The binder covers a mostly helical face of an anti-anti-sigma regulatory factor from Pseudomonadota, where leucine and isoleucine side chains lie among polar and charged groups. All structures and outcomes here are computed predictions of binding, and none comes from an experiment.

Target sequence, possibly one domain of the protein: MSSVIVDEQGSEVIISINGRFDFNILQEFRDAYSSLESSSKAFVVDLGKTEYIDSSALGMLLNMKNHLGSDDQGIEIRNCQPNLKKIFSIAHFDKKFLFK

Starting binder, a 126-residue nanobody: QVQLQESGGGLVAAGGSLRLSCAASGNTFSILMTGWYRQAPGKERELVASIFGNGATDYADSVKGRFTISRDNAKNTVYLAMASLKPEDTAVYYCAALALIPLGGSSNAYDAYEYWGQGTQVTVSS

Modelled complex:
Amino acid sequence: MSSVIVDEQGSEVIISINGRFDFNILQEFRDAYSSLESSSKAFVVDLGKTEYIDSSALGMLLNMKNHLGSDDQGIEIRNCQPNLKKIFSIAHFDKKFLFK
Amino acid sequence: QVQLQESGGGLVAAGGSLRLSCAASGNTFSILMTGWYRQAPGKERELVASIFGNGATDYADSVKGRFTISRDNAKNTVYLAMASLKPEDTAVYYCAALALIPLGGSSNAYDAYEYWGQGTQVTVSS
């Protein structure tokens, strides 16, 4: 079972993915970052409860980065579990996103 | 397991074009990303283009506007169209796939592997 939870905390918007980060949550994920005036907000994708990632998820993260477009702030990927970190490292995402 | 076979390399004059192919076989539904890498003599291997499951692409700055990565899902083949080639593009070009392989026993248990082709030589003469 998958869910996208958005929590706005001051200047941060935290998008938490529970369960599977796959094509089934595409619209929910897109809505989380695209329906706000976000030029002054820092975005965080929290993967602490993310158990699985598919081929769509890597592209969804890149689409988010392109949509937000600013050189001022990167997107932070937070709480990533070890096997997800391995995937992101092989995909060279450590050069495109901040991992914490 | 995923097997990758590159083709389309060769000798081309500066300013010319080539199209590389990377045919994938085996467990291709497990592929998250396919990338083209290159390694010039005495240099480290570098990622030049990548394509993801949703069709998103990414390019190294040195090839933006000249190279295009694309995918034909019916043929399980990823292409690198190279235009306006320069002698500096001379290298062995490799395709590589990032894939998830189930560990068995659980639907969420997996490991990630990177599979490589044998490479194809591209030589750009001045």

Residues are numbered sequentially along each chain, not by an antibody scheme. Every change is in the binder, and each mutant is built on and compared with the parent, the best design so far.

## Mutant 1

In CDR1, L32 rests on target D54, S55 and L58; in CDR3, L100 touches target Y52 and I87. What do L32A and L100H do together?

Result: The mutant is predicted to bind far worse, and no reliable complex emerges. Lost hydrophobic contact at either position could be responsible.

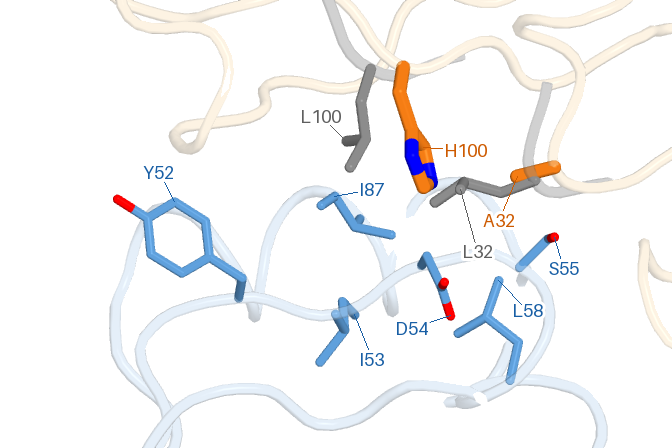
L32A and L100H near target Y52, D54, L58 and I87, with old side chains gray, new ones orange and target residues blue. Here and below, any dashes link polar atoms that lie close in one sampled model; the text goes by what most predictions agree on, which may be fewer bonds.

## Mutant 2

In CDR2, D58 forms a salt bridge with target K96. What if D58Y accompanies L32N, at the leucine touching target L58?

Result: It scores far below the parent, with no dependable pose. Tyrosine cannot form the salt bridge and asparagine is a polar replacement for leucine, so either may be costly.

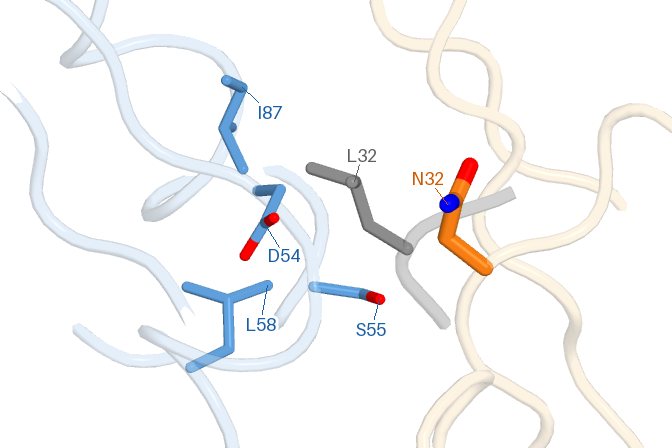
L32N beside target D54, S55, L58 and I87.

## Mutant 3

Y110 in CDR3 lies against target Y52 and I87. How does Y110R fare?

Result: Binding is predicted to be worse, and the binder's placement becomes uncertain. A flexible, charged side chain probably suits this largely nonpolar spot less than a ring does.

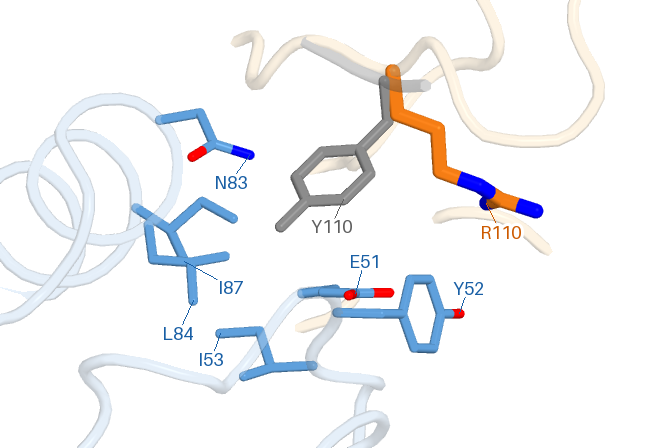
Y110R among target Y52, N83, L84 and I87.

## Mutant 4

Y113 in CDR3 has no steady contact with the target. Does Y113K matter?

Result: The change is predicted to be harmless, scoring about level with the parent, which is kept. The lysine also finds no lasting partner, which may explain the tolerance, although binder N108 loses its hydrogen bond to target R20.

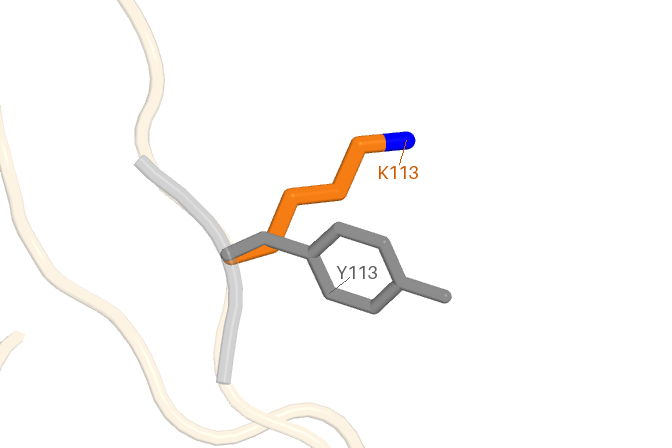
Y113K, with no target residue close enough to draw.

## Mutant 5

What happens when L32H replaces the leucine on target D54, S55 and L58, while D58W replaces the partner of target K96?

Result: The pair is predicted to be very harmful, leaving no trustworthy pose. Crowding by either ring, or loss of the salt bridge, could account for it.

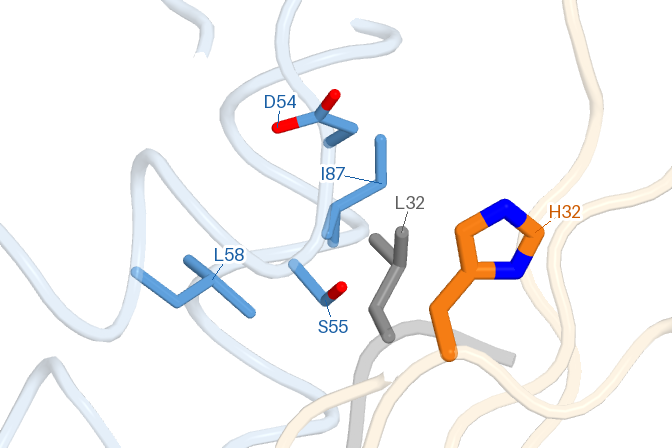
L32H beside target D54, S55, L58 and I87.

## Mutant 6

E114 in CDR3 touches target I90. What does the larger ring of E114Y bring?

Result: This mutant scores far below the parent and cannot be placed with confidence. Tyrosine might seem a natural neighbor for isoleucine, and the known contact does not explain the loss.

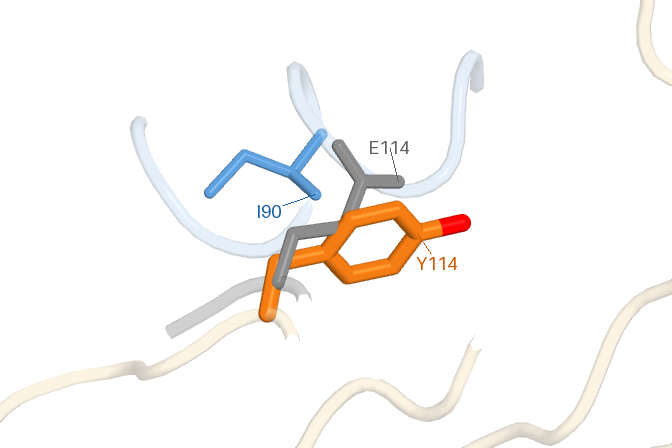
E114Y next to target I90.

## Mutant 7

What if E114G removes the side chain that touches target I90?

Result: Again the prediction is far worse binding, with no settled pose. Since both a larger and a smaller residue fare poorly, glutamate itself may matter, perhaps for its charge or for the loop's shape.

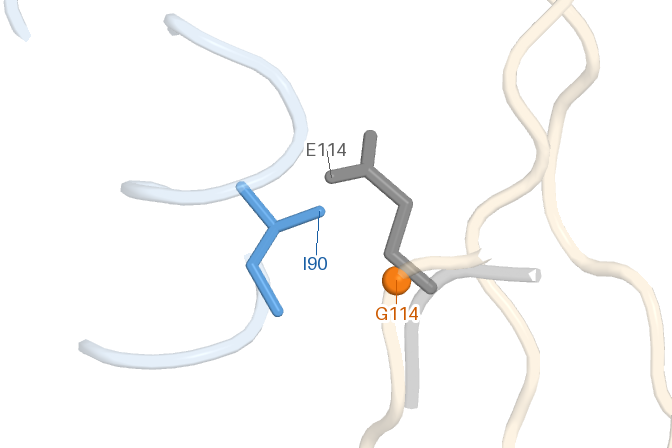
E114G next to target I90.

## Mutant 8

Y110 contacts target Y52 and I87. Nearby in CDR3, A112 sits against target K86 and I87, its backbone hydrogen-bonded to K86. How do Y110L and A112L fare?

Result: Together they are predicted to be very harmful, and no credible complex forms. The missing ring, the added bulk at 112, or both may spoil the fit.

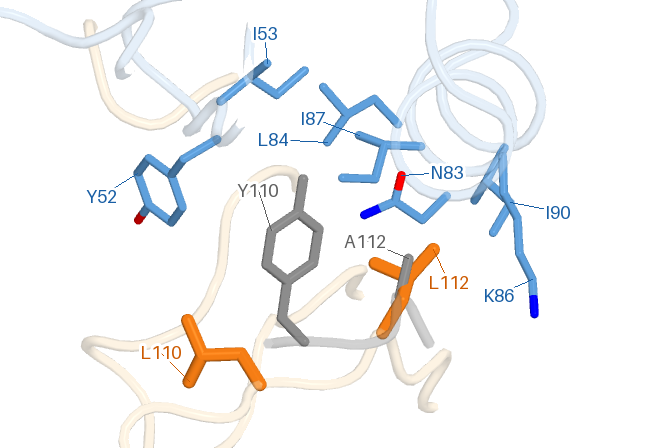
Y110L and A112L near target Y52, L84, K86 and I87.

## Mutant 9

L98 in CDR3 meets target I87, I90 and A91, while L32 meets target D54, S55 and L58. What comes of L32I with L98F?

Result: The mutant is predicted to bind far worse, with its pose unresolved. Both changes remain hydrophobic, which suggests that shape matters at one or both positions.

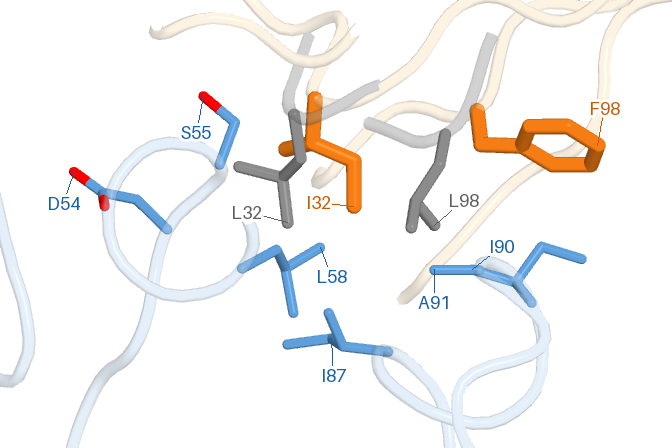
L32I and L98F near target S55, L58, I87, I90 and A91.

## Mutant 10

L98 and L100 both touch target I87. What is the effect of L98N with L100D?

Result: The pair scores far below the parent and yields no reliable pose. Short polar groups probably cover this nonpolar patch poorly, though their effects cannot be separated.

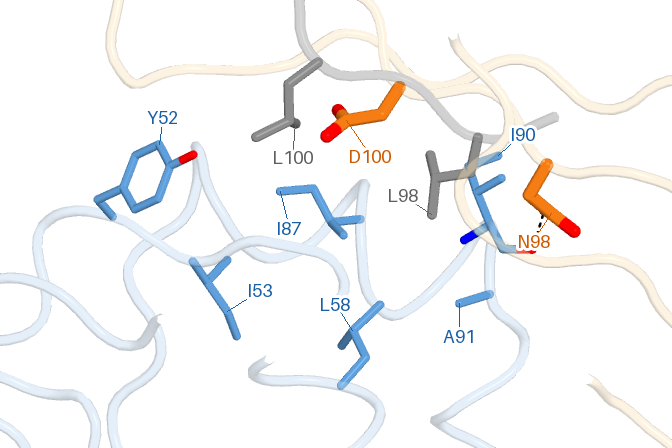
L98N and L100D near target Y52, I87, I90 and A91.

## Mutant 11

The same leucines span target Y52, I87, I90 and A91. What about L98Y with L100V?

Result: Predicted binding is far worse, and the binder's position is uncertain. Tyrosine may be too bulky at 98, or valine too short at 100.

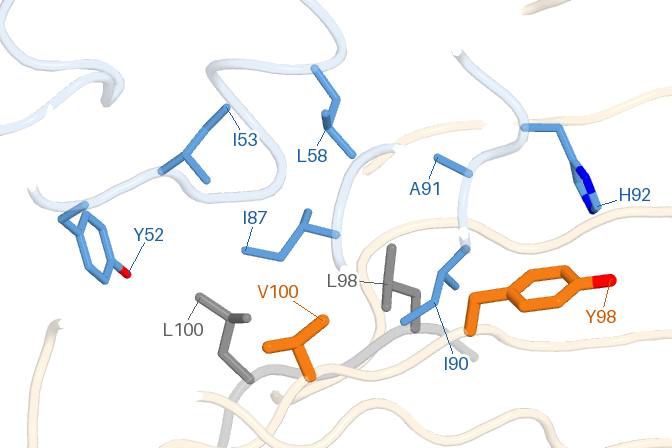
L98Y and L100V near target Y52, I87, I90 and A91.

## Mutant 12

N54 in CDR2 touches target S56 and G59 and hydrogen-bonds to the G59 backbone. What does N54D do?

Result: The change is predicted to be very harmful, with no convincing pose. Aspartate is similar in size, so the likely cause is its negative charge or the loss of the amide's hydrogen-bond donor.

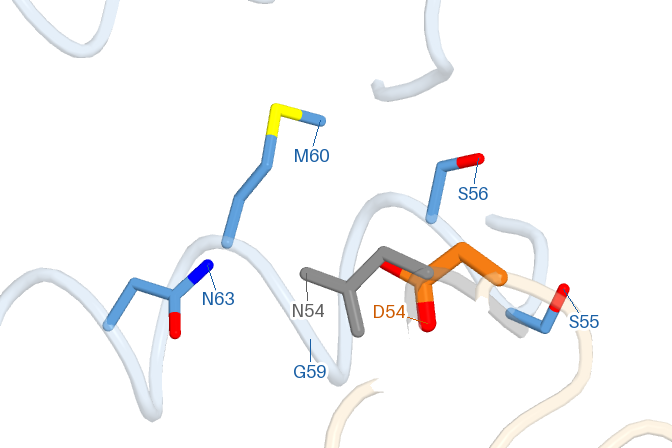
N54D beside target S56, G59 and N63.

## Mutant 13

A112 lies against target K86 and I87 and bonds to K86 through its backbone. How does A112Q fare alone?

Result: It scores far below the parent, without a dependable complex. A longer side chain may keep the loop's backbone from approaching the target helix.

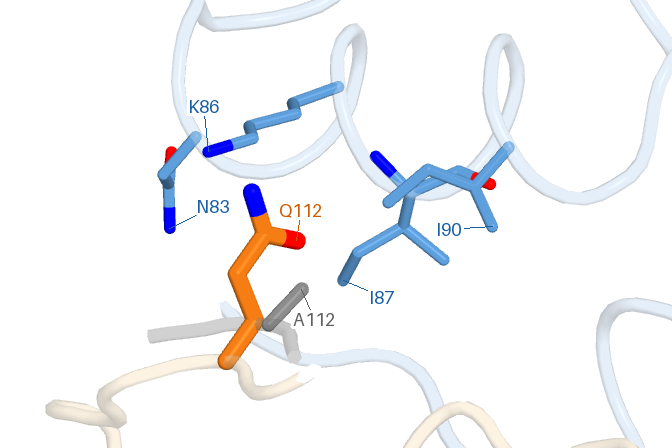
A112Q beside target N83, K86, I87 and I90.

## Mutant 14

L100 touches target Y52 and I87. What happens with L100R alone?

Result: The mutant is predicted to bind better and becomes the parent. R100 gives up I87 but both lies against and hydrogen-bonds to target Y52. Elsewhere, binder A56 gains contact with target G59 and binder Y110 with target L84, while binder N108 loses its bond to target R20. Arginine probably suits the site by combining a long nonpolar stem with a polar tip, a reach that histidine, aspartate and valine lack.

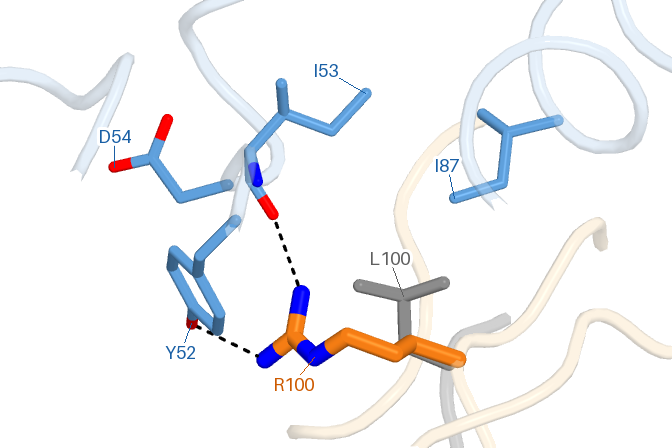
L100R near target Y52, I53, D54 and I87.

## Mutant 15

S107 in CDR3 makes no steady target contact. What does S107E do to the parent carrying R100?

Result: It scores above the parent and is carried forward. E107 forms a salt bridge with target R20, and this added charge pair at the interface's edge is the likely source of the gain.

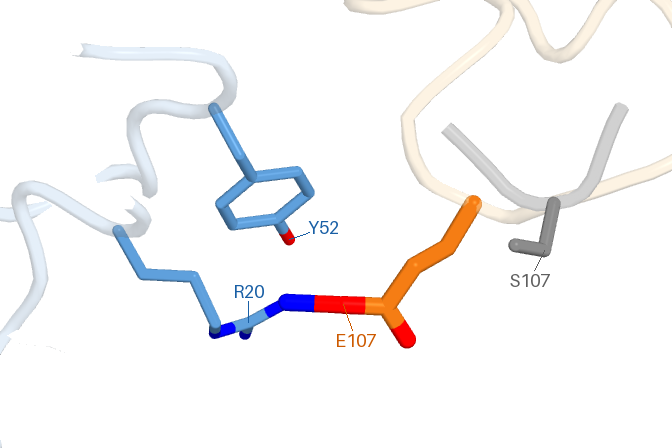
S107E near target R20 and Y52.

## Mutant 16

Binder F52 in CDR2 nestles against target L58, G59, L62 and F93. What is the effect of adding a hydroxyl with F52Y?

Result: The change is predicted to be harmful. The ring touches the same four residues, so the contacts alone do not explain it. The hydroxyl may be poorly accommodated in these nonpolar surroundings.

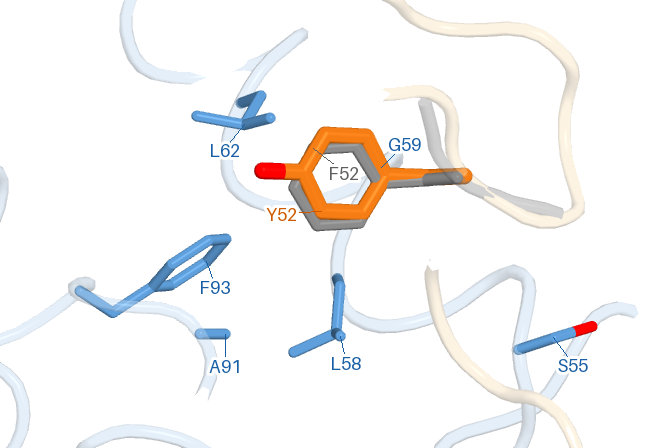
F52Y among target L58, G59, L62 and F93.

## Mutant 17

In the current parent, N108 in CDR3 hydrogen-bonds to target E51. Y110 bonds to the E51 backbone and touches target N83, L84 and I87. How do N108R and Y110F fare?

Result: The pair is predicted to be helpful, and this mutant becomes the parent. R108 forms a salt bridge with target E51 and a backbone hydrogen bond to target N83. F110 loses the hydrogen bond but keeps the ring's three contacts, and binder E107 now also touches target Y52. The new charge pair plausibly contributes, but neither change is tested alone.

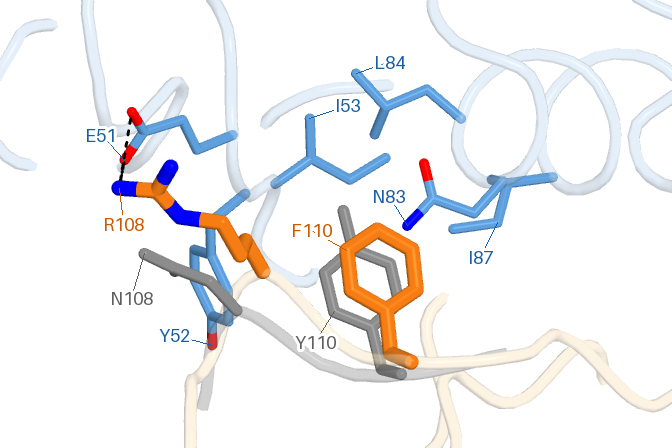
N108R and Y110F near target E51, Y52, N83, L84 and I87.

## Mutant 18

R108 engages target E51 and N83, while A112 engages target K86 and I87. What follows from R108L with A112L?

Result: The mutant scores far below the parent. L108 still touches target E51 but loses the salt bridge and the bond to N83. L112 adds contact with target I90 but loses the backbone bond to K86. Binder F52 and L98 also slip off target G59 and A91, respectively, and hydrogen bonding around target S55 rearranges. The extra nonpolar contact apparently cannot repay these losses, and either change could be responsible.

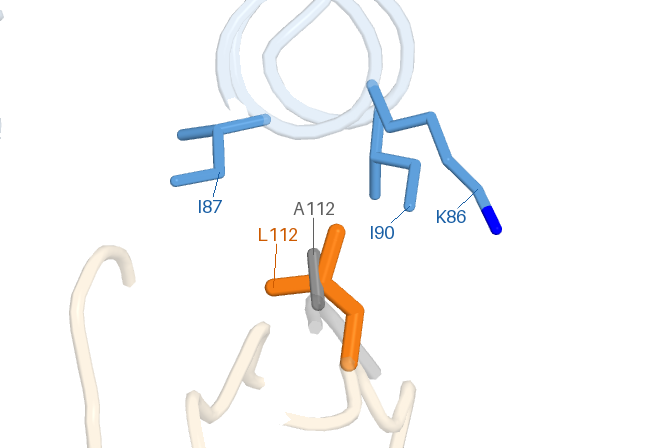
A112L beside target K86, I87 and I90.

## What the predictions favor

The best design is mutant 17, carrying L100R, S107E, N108R and Y110F. It is predicted to bind far better than the start, with a confidently modelled interface.

Final sequence: QVQLQESGGGLVAAGGSLRLSCAASGNTFSILMTGWYRQAPGKERELVASIFGNGATDYADSVKGRFTISRDNAKNTVYLAMASLKPEDTAVYYCAALARIPLGGSERAFDAYEYWGQGTQVTVSS

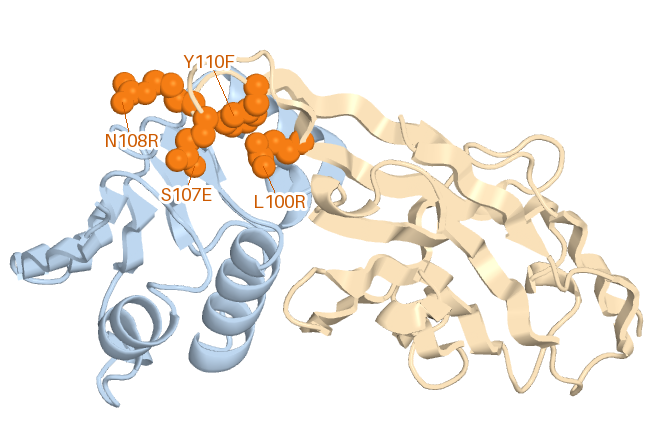
The final complex, with the target pale blue, the binder pale orange and side chains that differ from the start as orange spheres.

The predictions favor a closely fitted nonpolar center: binder F52 against target L58, L62 and F93, binder L98 against target I87, I90 and A91, and an aromatic ring at 110 over target L84 and I87. L32 also appears worth keeping, though it and L98 are changed only in pairs.

Around that center, they favor long, charged side chains with matching partners. Binder R100 meets target Y52, binder E107 meets target R20, and binder R108 meets target E51. The original salt bridges remain, from binder D58 to target K96 and from binder D111 to target K86.

The predictions also favor keeping a neutral amide at binder position 54, a small alanine at 112 and glutamate at 114. The changes to avoid are a hydroxyl on the ring at 52, a negative charge at 54, arginine at 110, extra bulk at 112, and tyrosine or glycine at 114.